# Substitutions at the interface of a nanobody and a hemagglutinin

The starting design was a 126-residue nanobody, modelled with all three CDR loops against a hemagglutinin from *Lactiplantibacillus plantarum*, or possibly one domain of that protein.

Target: MWDDVKPTQPDNPKSKIPKSFELDVNGEKIWVNPNATKHMVEYSRRKVIPEGEITESQKITEQQLLTSLRAAVKEAMSRGYTYEVPIRIDNWELIFSSPRRVGQLPVLIHARYIP

Starting design: EVQLQASGGGLVQAGGSLRLSCAASGRTLSFHPVAWFRQAPGKEREFVTAINWNGGRTSYTDSVKGRFTISRDNAKNTVYLEMNSLKPEDTAVYYCATTRGGFGVNPNIERFIAYWGQGTQVTVSS

Co-folded model of the target and the binder:
């Protein structure tokens, strides 16, 4: 799982999820931006202990979220989508945006987990 | 205004080859998949092939696998369809098309097509 995540910014505070990263889905890449990662981190951060340390439970939750996200993105890539239009796949609400410049990756600008 | 221009069609003998081009203006194709469809007289339009936004994935209908090759040159904002070993049943008007999205190269891409090119006639004589 983490081999498919290439950080493009440092980790979010009290999290192992980078503020932004490239996600590799079987050789297809997208850029997951800070807006998308903030809600993932808010979900997992509830397991931070009072001393501010990351628990093993939080680490497991973050790995499970990223695995689930990769699966949802894979399905979106297979099914097809319109840029800027929400798509619901499994427990995820996703919004993709076009590359910001020619030669850059498509952007996942929103990724909300709704169990 | 988005315009797709398909060109390169013509009359060719069975076993021959043609190269179709789809050039775009008013939109960069480099953010989008492109598909080719074809329609023979009296028949419904059918999916032929598609290529994803960066060229890393392609898909072909079974009847053209091994004979047709889709490619793209994003610097020229153009997609190509190389057609080899042409058969009379390949006779059709060929249309290029694209979406407002980023991925999807299977035949379901048709549901997401936002822009259709005019089409170019391919006629294969026996």
């Amino acid at each position: 799982m983490w081999d498919d995540v290439k950080p493009t910014q440092p980790d979010n505070p009290k999290s192992k999820i980078p503020k932004s990263f490239e996600l590799d889905v079987n050789g297809e890449k997208i850029w997951v931006n800070p807006n998308a990662t903030k809600h993932m981190v808010e979900y997992s951060r509830r397991k931070v202990i009072p001393e501010g340390e990351i628990t093993e439970s939080q680490k497991i939750t973050e790995q499970q979220l990223l695995t689930s996200l990769r699966a949802a993105v894979k399905e979106a890539m297979s099914r097809g989508y319109t840029y800027e239009v929400p798509i619901r796949i499994d427990n995820w609400e996703l919004i993709f945006s076009s590359p910001r410049r020619v030669g850059q990756l498509p952007v996942l600008i929103h990724a909300r987990y709704i169990p | 205004e988005v315009q797709l221009q398909a060109s390169g069609g013509g009359l060719v003998q069975a076993g021959g080859s043609l190269r179709l081009s789809c050039a775009a203006s008013g939109r960069t194709l480099s953010f989008h998949p492109v598909a080719w469809f074809r329609q023979a007289p009296g028949k419904e339009r059918e999916f032929v092939t598609a290529i994803n936004w960066n060229g890393g994935r392609t898909s072909y209908t079974d009847s053209v696998k091994g004979r047709f090759t889709i490619s793209r040159d994003n610097a020229k904002n153009t997609v190509y369809l190389e057609m080899n070993s042409l058969k009379p049943e390949d006779t059709a008007v060929y249309y290029c098309a694209t979406t407002r999205g980023g991925f999807g190269v299977n035949p379901n891409i048709e549901r997401f097509i936002a822009y259709w090119g005019q089409g170019t006639q391919v006629t294969v004589s026996s």

Residues are numbered sequentially along each chain, not by an antibody scheme. Binder CDR3 lay along a target helix ending in Met77, Ser78 and Arg79, and along the following loop, Gly80 to Tyr83. CDR1 reached Tyr83 and a second target loop, Ser98 to Pro106, which CDR2 also met, along with Glu28 on a target strand.

All structures and effects were computed, by comparing predicted complexes, and none was measured. Each design was built on and compared with the best one so far, called the reference.

## The CDR3 backbone and its neighbours

The first design carried G101P, at a CDR3 glycine that only grazed target Tyr81, Thr82 and Tyr83. Once it was made, the binder was predicted to grip the target more loosely than the reference did, and it could not be placed reliably. Glycine can adopt backbone angles closed to other residues, and the loop may have needed that freedom.

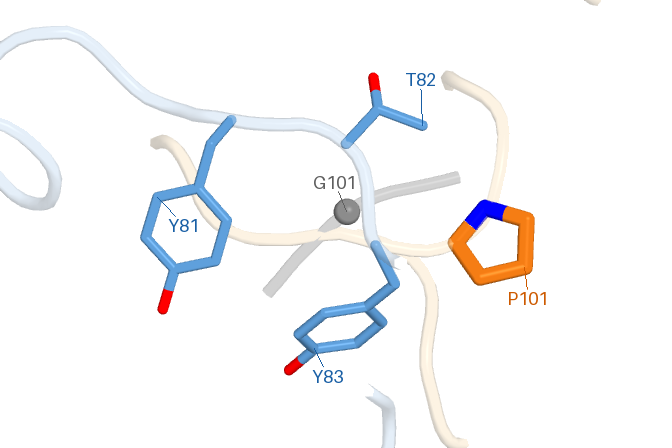
G101P beside target Tyr81, Thr82 and Tyr83, with the old side chain gray, the new one orange and target residues blue. Only one of the repeated predictions is pictured each time, with dashes for its possible hydrogen bonds; the text counts only contacts that most of the models share.

N54M and R100Y came together. Binder Asn54 had brushed target Glu28, and binder Arg100 had formed a main-chain hydrogen bond with target Tyr83. With both applied, predicted binding weakened sharply, and no dependable pose emerged. Tyrosine can make the same backbone bond, so the earlier contacts did not explain the loss.

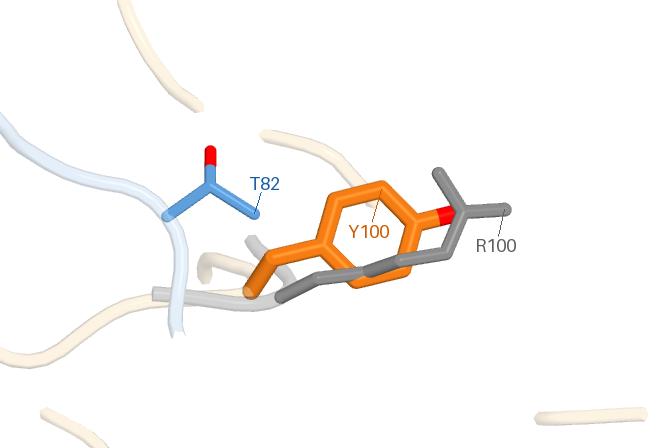
R100Y near target Thr82.

G104N replaced a glycine whose backbone bonded to that of target Met77. The variant brought neither gain nor loss in predicted binding, and the reference stood. Asn104 lay lightly against target Met77 to Gly80 without the bond, suggesting that neither the bond nor glycine was essential here.

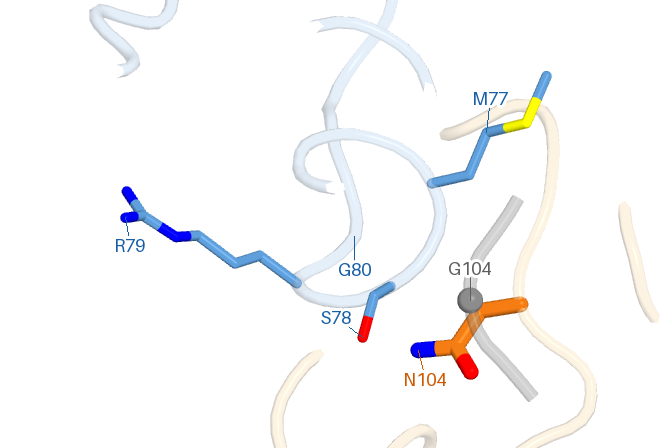
G104N beside target Met77, Ser78, Arg79 and Gly80.

G104I was then paired with F31L. Binder Phe31, in CDR1, had bonded through its backbone to target Tyr83 and rested against target Ser98, Pro99, Arg101 and Val102. This variant behaved in the model as a severely compromised binder, with no settled pose. Leucine may have covered that patch poorly, or branched isoleucine may have strained CDR3.

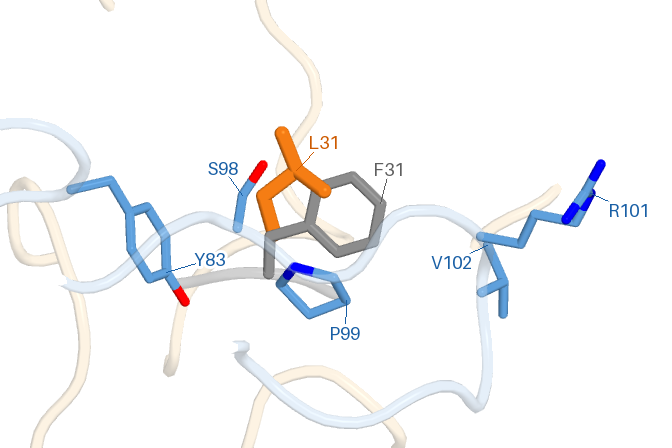
F31L among target Tyr83, Ser98, Pro99, Arg101 and Val102.

## Around target Glu28 and Gly80

N52L and W53F altered CDR2, where Asn52 had hydrogen-bonded to target Glu28 and Trp53 had leaned on target Leu105 and Pro106. Once both were made, the predicted grip was looser than that of the reference. Leu52 touched Glu28 but could not bond to its carboxylate, and Phe53 reached only Pro106. The binder also lost its Arg100 bond to Tyr83 and its Phe112 contact with Gly80, so weaker anchoring in CDR2 may have shifted CDR3.

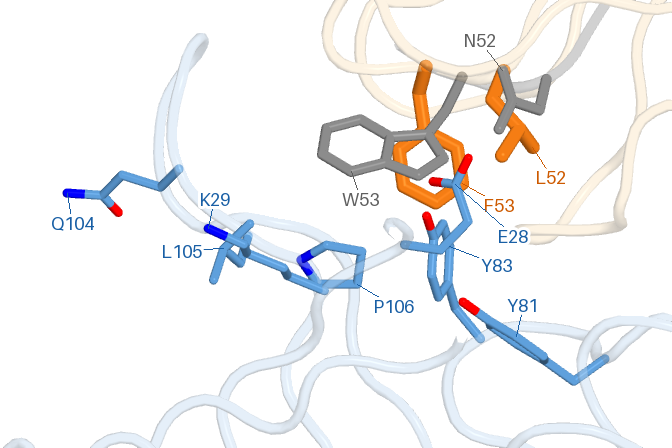
N52L and W53F with target Glu28, Leu105, Pro106 and nearby residues.

The next design combined R57E and F112L. Binder Arg57 had lain against target Glu28, and Phe112 against target Gly80. With these applied, predicted binding strengthened, and the design became the reference. Leu112 still covered Gly80, while Glu57 made no lasting contact. Elsewhere, binder Asn54 gained a hydrogen bond to Glu28, Phe103 left target Pro106, and Gly104 lost its bond to Met77. Leucine may have fitted better over the target glycine, but the substitutions were not separated, and charge did not explain why an acid should help near Glu28.

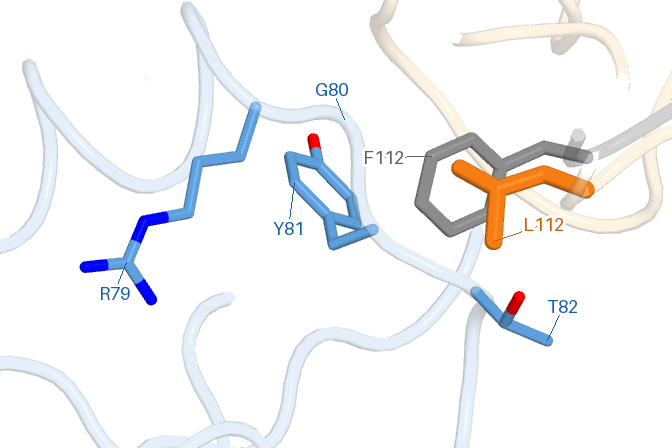
F112L beside target Arg79, Gly80, Tyr81 and Thr82.

## CDR3 along the target helix and loop

F103G removed a ring that had packed against target Glu28, Met77 and Tyr81. The variant was predicted to bind better and was kept as the new reference. Gly103 only skimmed target Met77, Gly80 and Tyr81, but binder Gly104 regained its bond to Met77, while Asn54 lost its bond to Glu28. Removing the ring probably let the CDR3 backbone settle against the target, outweighing the lost packing.

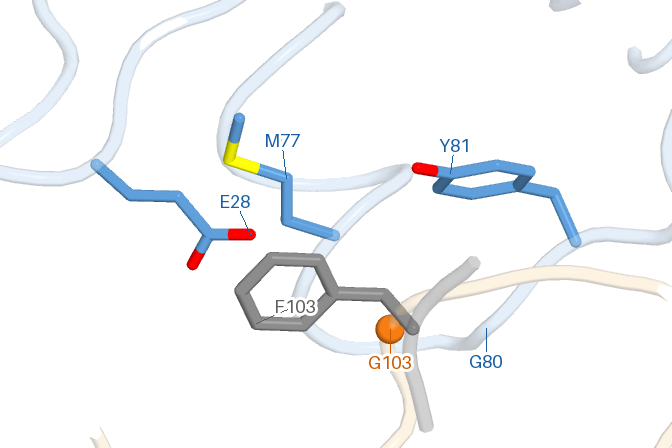
F103G with target Glu28, Met77, Gly80 and Tyr81.

F31N, G103Y, R111K and L112Y followed as a group. Binder Phe31 had covered the target's second loop, Gly103 had skimmed Tyr81 and its neighbours, Leu112 had covered Gly80, and Arg111 had no stable contact. The variant behaved as a much poorer binder in the prediction, and its position was uncertain. Restoring rings at 103 and 112 or removing one at 31 could each have contributed.

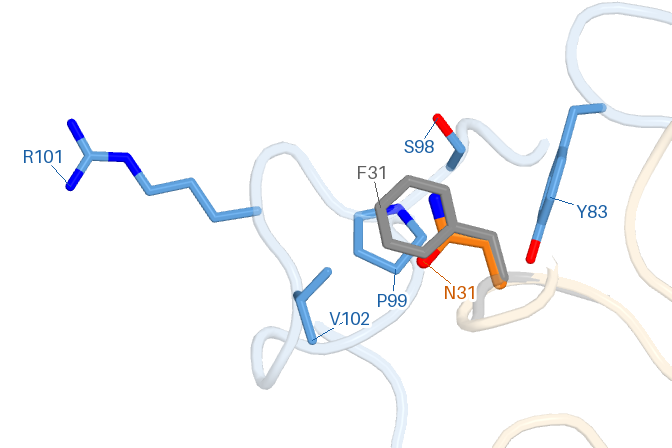
F31N, overlaid on the earlier design's pose, with target Tyr83, Ser98, Pro99, Arg101 and Val102.

Another design carried F31I, E57D, G102A and L112R. In the reference, binder Glu57 sat near the like charge of target Glu28 and Gly102 shared a backbone bond with target Tyr81, while Phe31 and Leu112 lay as before. Once these were made, the binder was expected to hold the target more loosely. Ile31 kept the Tyr83 bond and packed against Tyr83 and Pro99, but lost Ser98, Arg101 and Val102. Asp57 had no persistent contact. Ala102 kept its bond and pressed on both target tyrosines, and Arg112 stayed on Gly80 while bonding to the Arg79 backbone. These additions may not have compensated for the missing ring at 31.

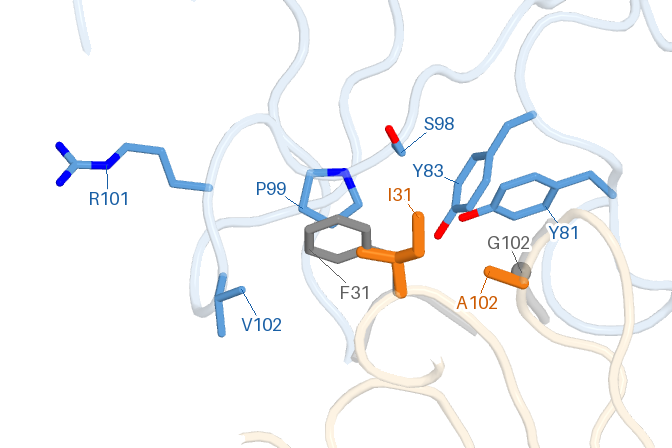
F31I and G102A with target Tyr81, Tyr83, Ser98, Pro99, Arg101 and Val102.

N106D changed a binder side chain that had hydrogen-bonded to the backbone of target Ser78. When it was applied, predicted binding weakened, and Asp106 merely brushed Ser78. Carbonyls at the end of a helix accept hydrogen bonds, so the likely cause was exchanging an amide donor for a carboxylate that cannot donate.

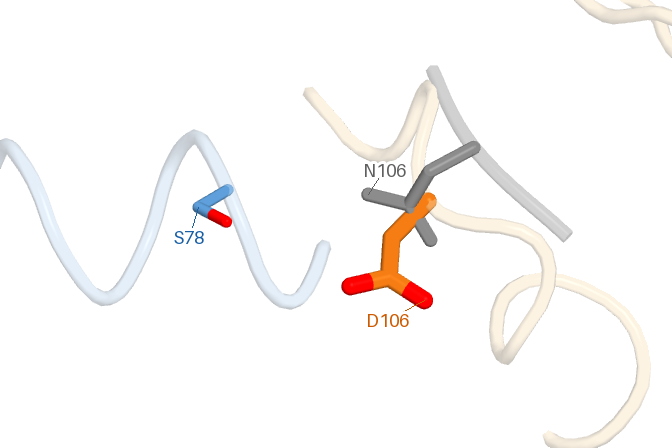
N106D beside target Ser78.

F31I reappeared with R100I, G101L and G103K. These replaced the CDR1 ring, the binder arginine bonded to target Tyr83, and two glycines in light contact with Tyr81 and its neighbours. The variant was predicted to bind far worse and was dropped. No credible pose was found, and crowding of the CDR3 backbone was a plausible but unisolated cause.

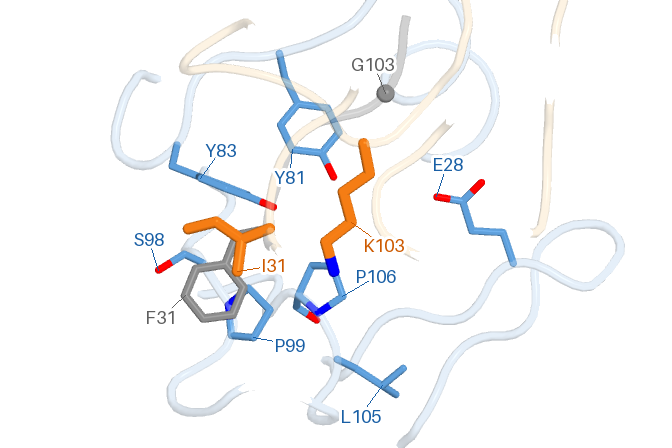
F31I and G103K, overlaid on the earlier design's pose, with target residues including Glu28, Tyr81, Tyr83 and Pro99.

G102M and L112K replaced the glycine bonded to target Tyr81 and the leucine over target Gly80. This variant behaved as a badly impaired binder in the model, without a well-defined pose. Alanine at 102 had already touched both target tyrosines, so methionine may have lacked room, although the lysine could also have contributed.

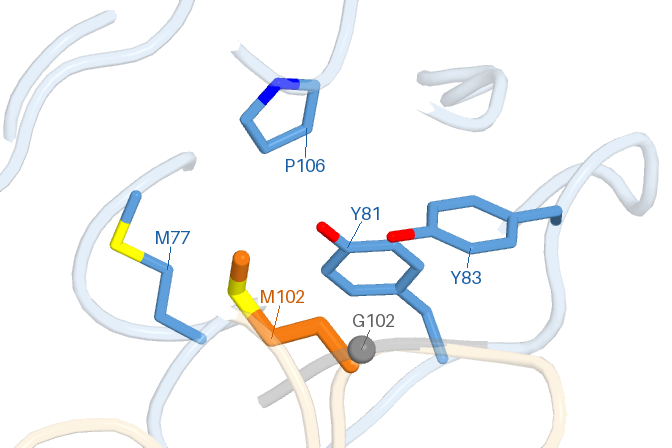
G102M among target Met77, Tyr81, Tyr83 and Pro106.

G101F and L112W placed rings where binder Gly101 had grazed target Tyr81 to Tyr83 and Leu112 had covered Gly80. Once they were made, the predicted grip was far looser, and the placement was unreliable. Either ring might have held CDR3 away from the target loop.

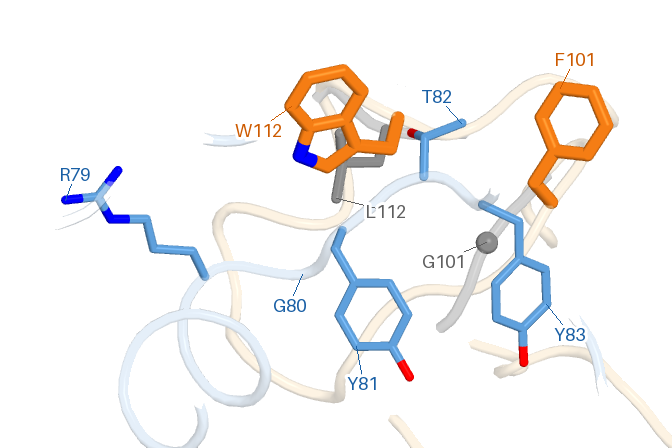
G101F and L112W along target Arg79 to Tyr83.

## The two target loops

S30G, F31Y, W53H and G104A were introduced together. Binder Ser30 had brushed target Val102, Phe31 had covered the second loop, Trp53 had met Leu105 and Pro106, and Gly104 had bonded to Met77. With all four applied, predicted binding strengthened, and this design became the reference. Gly30, Tyr31 and Ala104 preserved their predecessors' contacts, His53 touched only Pro106, and binder framework residue Asn74 newly reached Val102. The nanobody may have sat closer to the second loop, but no single substitution could be credited.

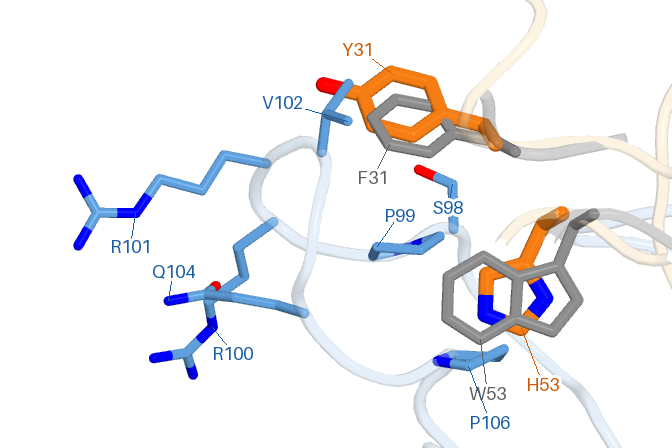
F31Y and W53H with target Ser98 to Val102, Gln104 and Pro106.

G101F was then tested alone, again at the binder glycine that grazed target Tyr81 to Tyr83. The variant was predicted to bind much worse, had no trustworthy pose and was discarded. The ring was thus sufficient for a large loss. With the proline and leucine results, this suggested that position 101 needed glycine's small size or flexibility.

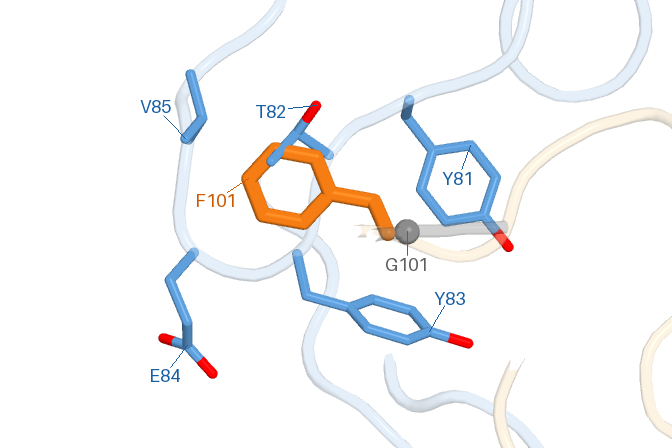
G101F, overlaid on the earlier design's pose, beside target Tyr81 to Val85.

## The interface as a whole

The best design carried S30G, F31Y, W53H, R57E, F103G, G104A and F112L. It was predicted to bind far better than the starting design, with a confidently modelled interface.

Best design: EVQLQASGGGLVQAGGSLRLSCAASGRTLGYHPVAWFRQAPGKEREFVTAINHNGGETSYTDSVKGRFTISRDNAKNTVYLEMNSLKPEDTAVYYCATTRGGGAVNPNIERLIAYWGQGTQVTVSS

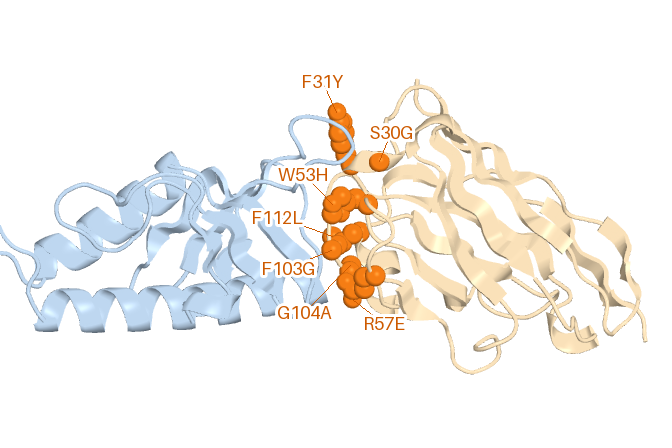
The final complex, with the target pale blue, the binder pale orange and side chains that differ from the start as orange spheres.

The predictions favored a slim CDR3 held by backbone bonds from binder positions 100, 102 and 104 to target Tyr83, Tyr81 and Met77. Single substitutions supported glycine at 101 and 103, and a hydrogen-bond donor, asparagine, at 106. Position 104 tolerated asparagine and held alanine in the best design, where binder Arg111 also bonded to the target Arg79 backbone.

Less certain preferences, drawn from combined substitutions, were glycine at 102, leucine at 112 over target Gly80, and phenylalanine or tyrosine at 31 across the second target loop. In CDR2, they included a polar residue at 52 to bond with target Glu28 and a ring at 53 against Pro106. Glu57 was retained despite its like charge near Glu28, with no demonstrated benefit of its own.

The predictions argued against proline at 101, bulky side chains from 101 to 103 and an acid at 106, and more tentatively against losing the ring at 31 or placing large aromatic or basic residues at 112.